# Fitting a minibinder to a Rothia tetratricopeptide repeat protein

The starting design was a 72-residue minibinder modeled against a tetratricopeptide repeat protein from Rothia, or possibly one domain of it. The structures here were computed rather than measured, so every effect on binding is a prediction.

Target sequence: MPRIINHKEFQAEFKGDPYFEAIELMWSGKAEKAMILLKPETSFRARTLQAEALARLGDFEVSFQAYRNLIDEFSGTSREATIRQHFGKALFLAQKINDALKQFELAYKLRRSFGADASLIESSVMAIKRCQEMLDMEVHINRT

Starting binder sequence: MKTLEERLEEEIKNAIKDIPILFSFGRVIRVSVESIERIYNSDGTVTFIVTFHLEGYGTVEVPITLPEDEEN

Predicted structure:
Amino acid sequence: MPRIINHKEFQAEFKGDPYFEAIELMWSGKAEKAMILLKPETSFRARTLQAEALARLGDFEVSFQAYRNLIDEFSGTSREATIRQHFGKALFLAQKINDALKQFELAYKLRRSFGADASLIESSVMAIKRCQEMLDMEVHINRT
Amino acid sequence: MKTLEERLEEEIKNAIKDIPILFSFGRVIRVSVESIERIYNSDGTVTFIVTFHLEGYGTVEVPITLPEDEEN
Repeated sequence: MPRIINHKEFQAEFKGDPYFEAIELMWSGKAEKAMILLKPETSFRARTLQAEALARLGDFEVSFQAYRNLIDEFSGTSREATIRQHFGKALFLAQKINDALKQFELAYKLRRSFGADASLIESSVMAIKRCQEMLDMEVHINRT
Repeated sequence: MKTLEERLEEEIKNAIKDIPILFSFGRVIRVSVESIERIYNSDGTVTFIVTFHLEGYGTVEVPITLPEDEEN
């Protein structure tokens, strides 16, 4: 699992973010410590980060259920797009590439329909293309 | 047959594609290789410690272990 070892740019990028410390811990391979900070938080952003931290700890099924609960709560809102993009990342990390692709496609569709920023749409497109590429490689390997 | 270097290049290309998915916060993160360090293991594998620079986030260290089997 990749982890950040030089975070001077990281601190500048996230200056003023209320979840900066938790994000830094999570991306530095210290997701257990990130969860300690996130556990009492109830905001939408904190709950999404909690689900991501669970996936980084390898607690995939708990993470997936947390994302599904968030989707049920925020269905039909622009927040659903954010949740589905992060759910796709957790599935991708778990090597569930076809399931990840489905979530990224749904996030892309929602981002288009809500008029999301071009950079968000681009990130969904990139994730879709990578998943498709990986699935094409799996087909070639799994013949016979 | 692929050389050790060719197999490493493939792993690096895959990592460059995967890292922006795993670390993105609403934008595409540009990823470049900053350094590569090589460690020869006693079991006949080689571990490459690849340091990537993530624009706006810092650097990450990724160990890639490959069997050494085609350099001779």

The binder's first helix lay against the target's helices, with Ile21 and Leu22 touching target Phe92 and Leu93, respectively. Binder Lys17 and Asp18 formed salt bridges with target Glu133 and Arg130. In the following loop, binder Phe25 met target Phe14 and Trp27, as did Tyr57 from the binder's third strand. That strand also paired with the target's N-terminal stretch through backbone hydrogen bonds.

Each candidate was built on the best design so far and compared with it.

## The first helix and its neighbors

The first candidate combined F23N, G26R and L54F, and it underperformed badly in silico. Binder Phe23 had rested against target Pro2 and Trp27, Gly26 had hydrogen-bonded through its backbone to target Ser119, and Leu54 had grazed target Glu9. The model found no reliable placement for the variant. Losing an aromatic contact or crowding the loop could each have been responsible.

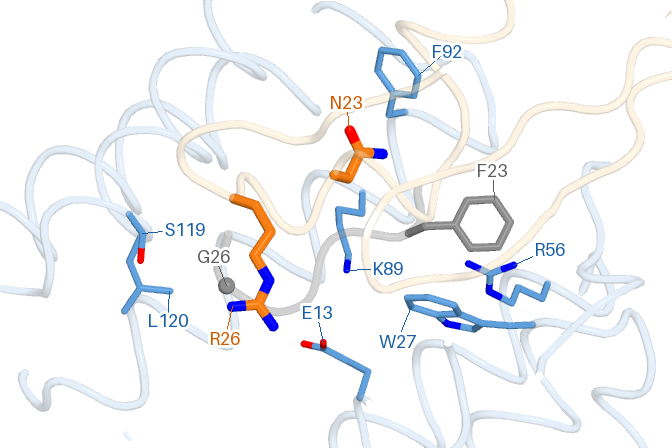
F23N and G26R, overlaid on the earlier pose near target Trp27, Lys89 and Ser119, with old side chains gray, new ones orange and target residues blue. Only one of the repeated predictions is pictured each time, with dashes for its possible hydrogen bonds; the text follows the consensus of the predictions, so the two can differ.

K17R, D18N and E61F together brought a large predicted loss, again without a dependable pose. Neutral asparagine could not reproduce binder Asp18's salt bridge to target Arg130, which is one plausible cause. However, the candidate also altered Lys17, the partner of target Glu133, and Glu61, which had lain against target Ile5.

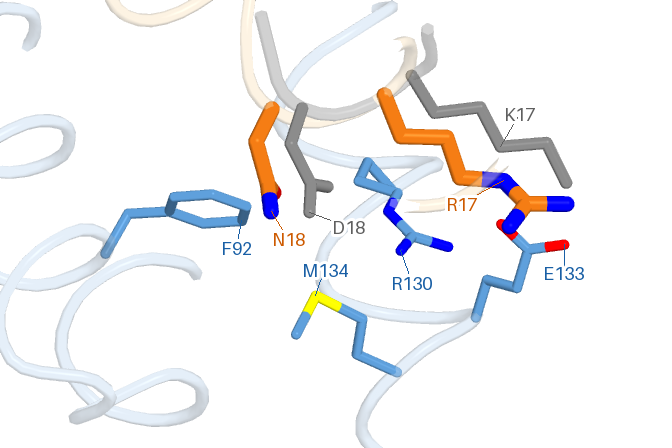
K17R and D18N, overlaid on the earlier pose beside target Phe92, Arg130 and Glu133.

With L22Q, H53E and L54V, the binder was far less likely to bind, by the model. No convincing complex emerged. Glutamine put a polar group where binder Leu22 had touched target Leu93, while glutamate replaced the histidine that had hydrogen-bonded to target Glu9. Charge repulsion there may have added to the cost.

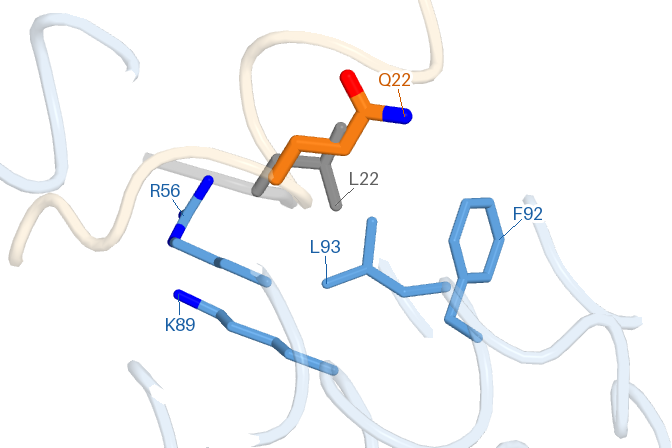
L22Q among target Arg56, Lys89, Phe92 and Leu93.

## The strand and the aromatic patch

F25I, G58A and T59V gave a steep predicted loss. Binder Phe25 had contacted target Phe14 and Trp27, Gly58 had only brushed the target, and Thr59 had paired its backbone with target Ile5 and Asn6. Because the variant's placement was uncertain, there were no trustworthy new contacts to show which change mattered.

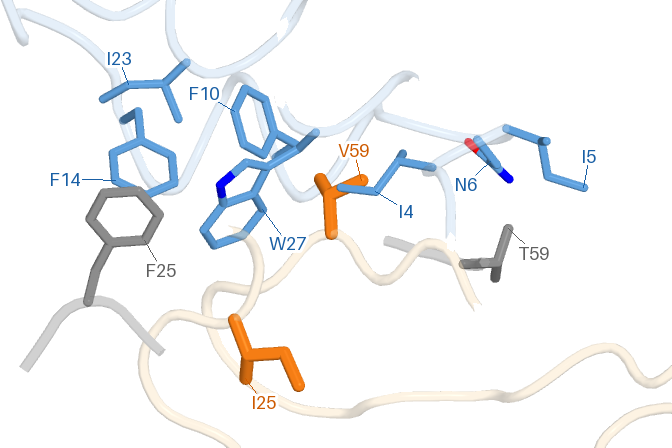
F25I and T59V, overlaid on the earlier pose near target Ile5, Asn6, Phe14 and Trp27.

## The helix's charged edge

K17N, on its own, underperformed severely in silico and left the pose unresolved. Binder Lys17 had sat close to the like charge of target Arg130, but it had also packed against that residue and formed a salt bridge with target Glu133. Asparagine is shorter and neutral, so the result suggests that lysine's reach and charge were worth more than any relief from repulsion.

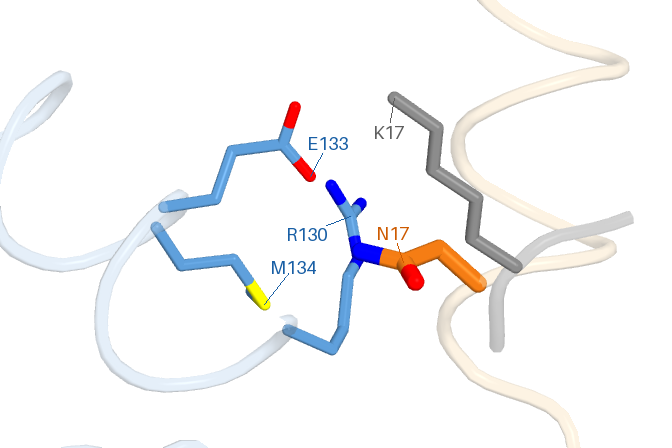
K17N, overlaid on the earlier pose beside target Arg130, Glu133 and Met134.

Next came K17Y, Y57F and T59Y, another large predicted loss with no settled pose. Binder Tyr57, which had touched target Phe10, Phe14 and Trp27, lost only its hydroxyl, while the strand gained a bulky ring at position 59. Removing Lys17's salt bridge might have been enough, though this combination could not establish that.

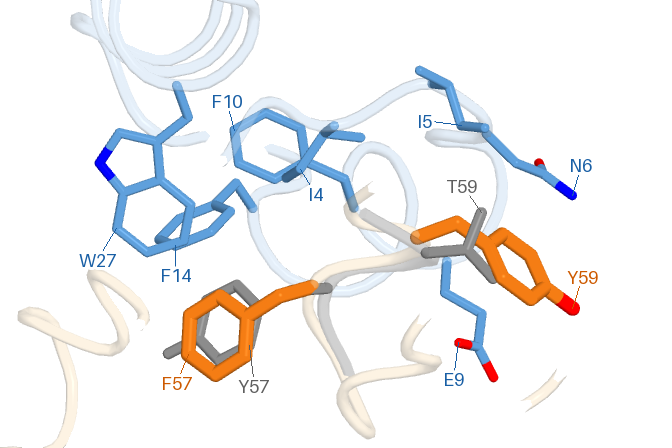
Y57F and T59Y, overlaid on the earlier pose near target Ile5, Asn6, Phe10 and Trp27.

## The loop and the patch beside it

V28R made the design less likely to bind, by the model. Binder Val28 had leaned on target Glu122 and Met126, whereas arginine held no lasting contact, despite the nearby negative charge. The long, flexible side chain apparently gave up packing without securing a salt bridge.

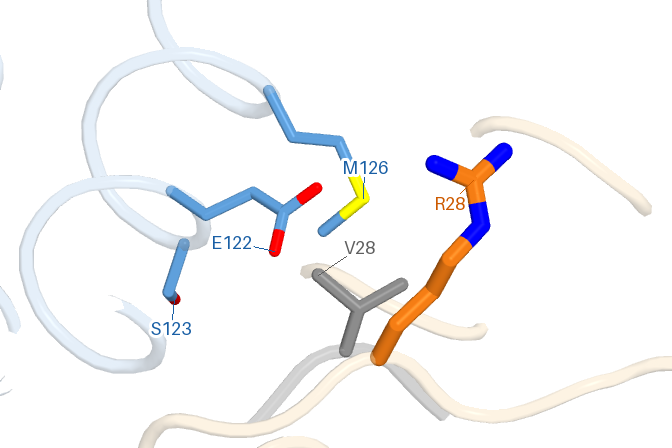
V28R beside target Glu122, Ser123 and Met126.

S24D outperformed the starting design in silico and became the best design so far. Binder Ser24 had made a backbone hydrogen bond to target Lys89, while aspartate packed against target His86 and hydrogen-bonded to it. Its carboxylate probably suited these polar, partly basic surroundings. Elsewhere, binder Thr59 gained contacts with target Asn6, and Tyr57 lost touch with target Trp27.

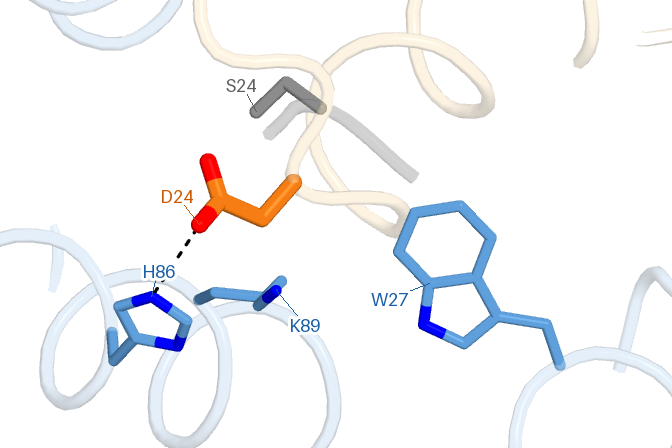
S24D near target Trp27, His86 and Lys89.

Y57I performed about the same in silico and was not kept. Binder Tyr57 had been resting on target Glu13 and Phe14. Isoleucine touched target Ile4 and Trp27 instead and preserved the backbone hydrogen bond with target Phe10. One set of contacts seems to have compensated for the other, suggesting that a ring was not essential.

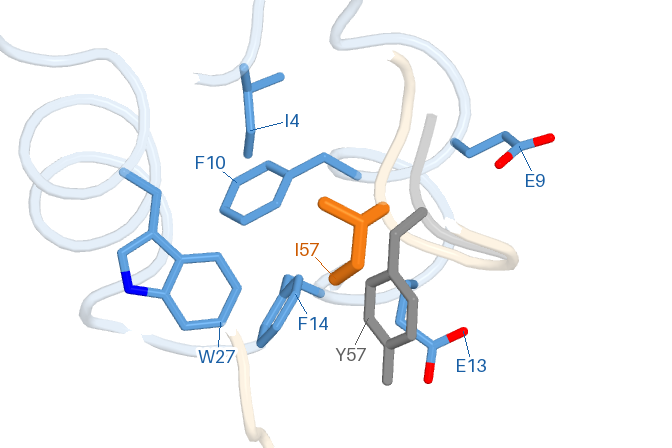
Y57I among target Ile4, Phe10, Glu13, Phe14 and Trp27.

V28P produced a predicted loss. Proline touched target Glu122 and Met126 just as valine had, so the local contacts did not explain the result. Farther away, binder Thr59 lost a hydrogen bond to the backbone of target Asn6 and gained packing against target Ile5.

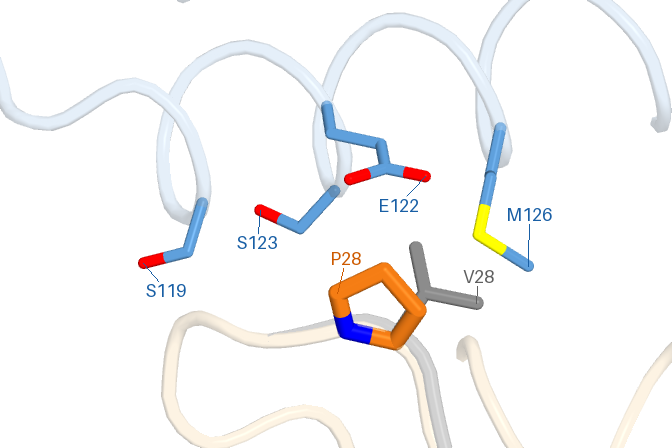
V28P beside target Ser119, Glu122 and Met126.

The combination of P20Q, Y57I and V62Q was more likely to bind, by the model, and all three changes were carried forward. Binder Gln20 kept proline's contact with target Met126, and Gln62 only skimmed target Pro2, which valine had packed against. Ile57 now reached target Ile4, Phe14 and Trp27 together. Binder Asp24 also gained a hydrogen bond to target Gln85, although Glu61 lost its backbone pairing with target Arg3.

Since Y57I alone had made little difference, the gain probably involved the other changes. Replacing proline may have eased the helix's geometry, but that change was never isolated.

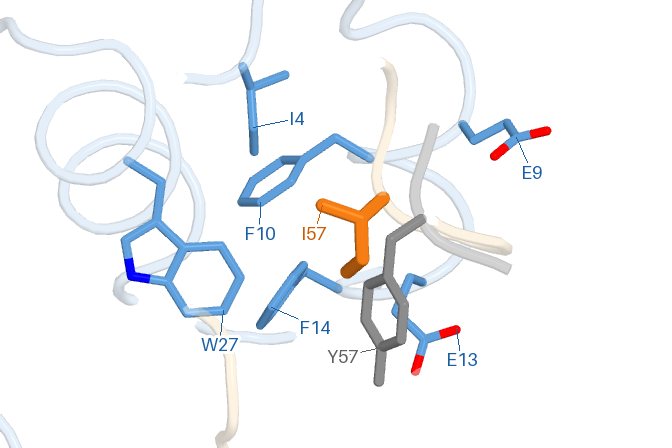
Y57I with target Ile4, Phe10, Phe14 and Trp27.

F25I, V28P and G58T yielded a predicted gain, and this candidate became the best design so far. Binder Ile25 gave up phenylalanine's contact with target Glu13 but held on to target Phe14 and Trp27. Pro28 added target Ser119 to valine's contacts. Where glycine had offered almost nothing, Thr58 packed against target Ile4 and Phe10 and hydrogen-bonded to the backbone of target Asn6.

Threonine's methyl and hydroxyl groups plausibly suited that mixed surface, though the credit belongs to the set. F25I had appeared in an earlier loss and V28P had underperformed alone, so their value may depend on the surrounding sequence.

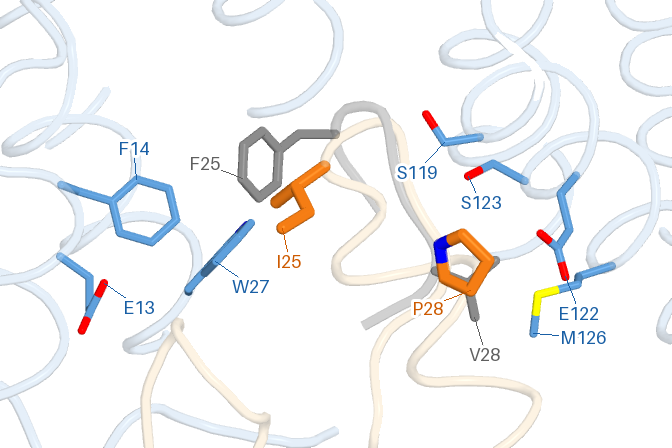
V28P and F25I near target Phe14, Trp27, Ser119, Glu122 and Met126.

## Where the helix meets the loop

K17W, I21Q and G26H underperformed by a wide margin in silico, and the binder shifted on the target. Trp17 reached target Phe92, Phe104 and Ala127 but lacked lysine's salt bridge. Gln21 retained only target Lys89, abandoning isoleucine's contacts with target Phe92, Ala127 and Arg130. His26 engaged target Glu13 and Phe14 in place of glycine's backbone bonds to target Ser119 and Leu120. Binder Asp18 lost its salt bridge too. The new contacts apparently could not make up for the displaced ones.

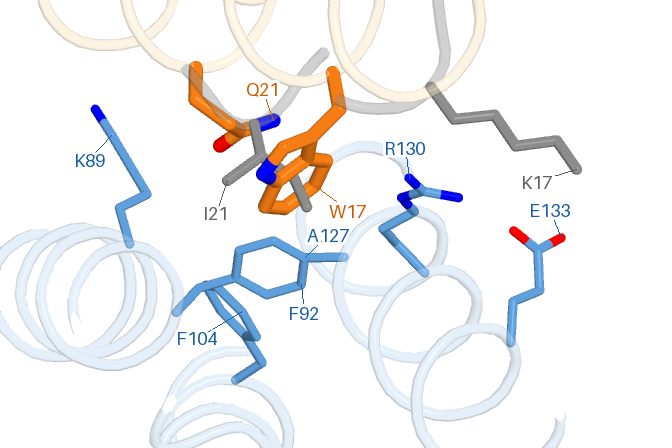
I21Q and K17W among target Lys89, Phe92, Phe104, Arg130 and Glu133.

## Along the strands

S32T, E37K and T58S led to a predicted loss. Binder positions 32 and 37 made no sustained contact with the target before or after. Ser58 kept threonine's hydrogen bond to target Asn6 and its contact with target Ile4, but no longer reached target Phe10. The missing methyl group is a reasonable suspect, although the other two changes could have affected the binder's fold.

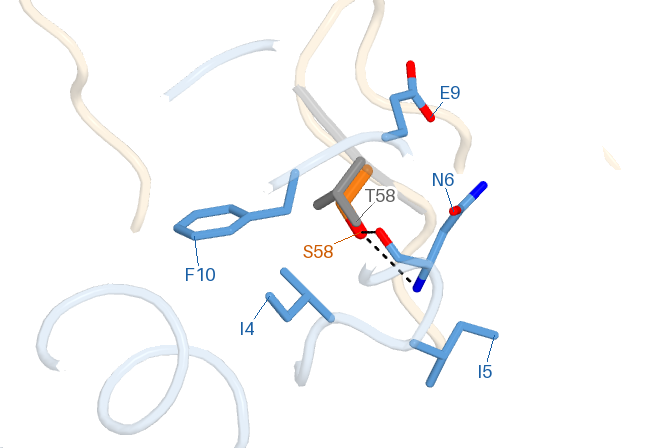
T58S beside target Ile4, Asn6 and Phe10.

With I57M, the design became less likely to bind, by the model. Binder Ile57 had by now been touching just target Phe14. Methionine kept that contact and added target Trp27 and a backbone bond with target Phe10, while binder Ile21 and Leu22 lost touch with target Lys89 and Pro2, respectively. The local additions did not explain the loss, though methionine's flexibility may have been a cost.

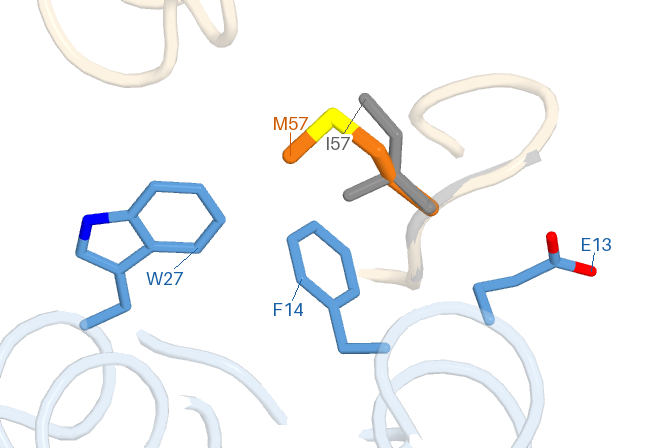
I57M near target Glu13, Phe14 and Trp27.

T51M, V60L and E61Y resulted in a heavy predicted loss. Binder Met51 packed against target Ile5, which threonine had only grazed, and Leu60 and Tyr61 kept their predecessors' contacts along the target's N-terminal stretch. These contacts offered little explanation. Extra bulk may have disturbed the fit elsewhere, since binder Gly26 lost its backbone bond with target Leu120, and Ile21 and Leu22 each lost a contact.

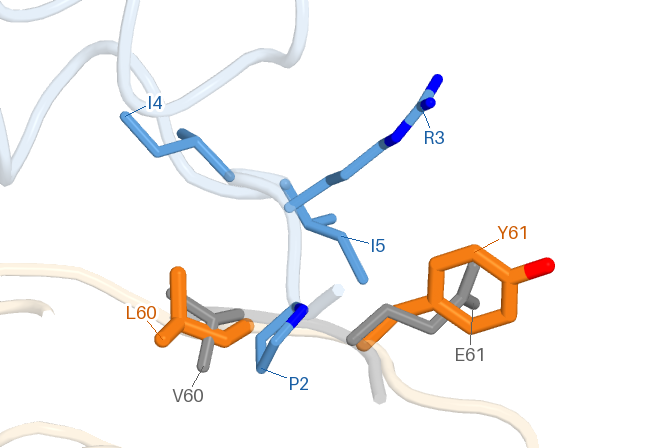
V60L and E61Y along target Pro2, Arg3, Ile4 and Ile5.

## The whole interface

The best design overall carried P20Q, S24D, F25I, V28P, Y57I, G58T and V62Q. It far outperformed the starting design in silico, and its interface was predicted with confidence.

Final binder sequence: MKTLEERLEEEIKNAIKDIQILFDIGRPIRVSVESIERIYNSDGTVTFIVTFHLEGITTVEQPITLPEDEEN

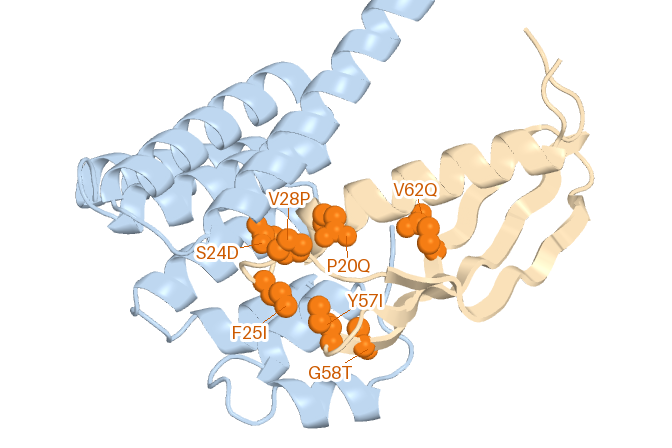
The final complex, with the target pale blue, the binder pale orange and side chains that differ from the start shown as orange spheres.

On the binder's helix, the predictions favor Lys17 and Asp18 opposite target Glu133 and Arg130, followed by nonpolar Ile21, Leu22 and Phe23 against target Phe92, Leu93 and Trp27. Of these, only Lys17 was tested alone.

In the loop, they favor aspartate at binder position 24, which ended up hydrogen-bonding to target Gln85 and Ser123. The preferred loop also had a nonpolar residue at 25 for target Phe14 and Trp27, glycine at 26, and a compact residue at 28 against target Met126, with proline succeeding only in combination.

On the strand, they favor isoleucine over methionine at binder position 57, threonine at 58 facing target Ile4 and Phe10, and backbone pairing from positions 59 and 61 to the target's N-terminal stretch.

The modeled results argue against removing the helix's salt bridges or placing arginine at binder position 28. More tentatively, they discourage polar replacements at 21 to 23, large side chains at 26 and extra bulk along 59 to 61.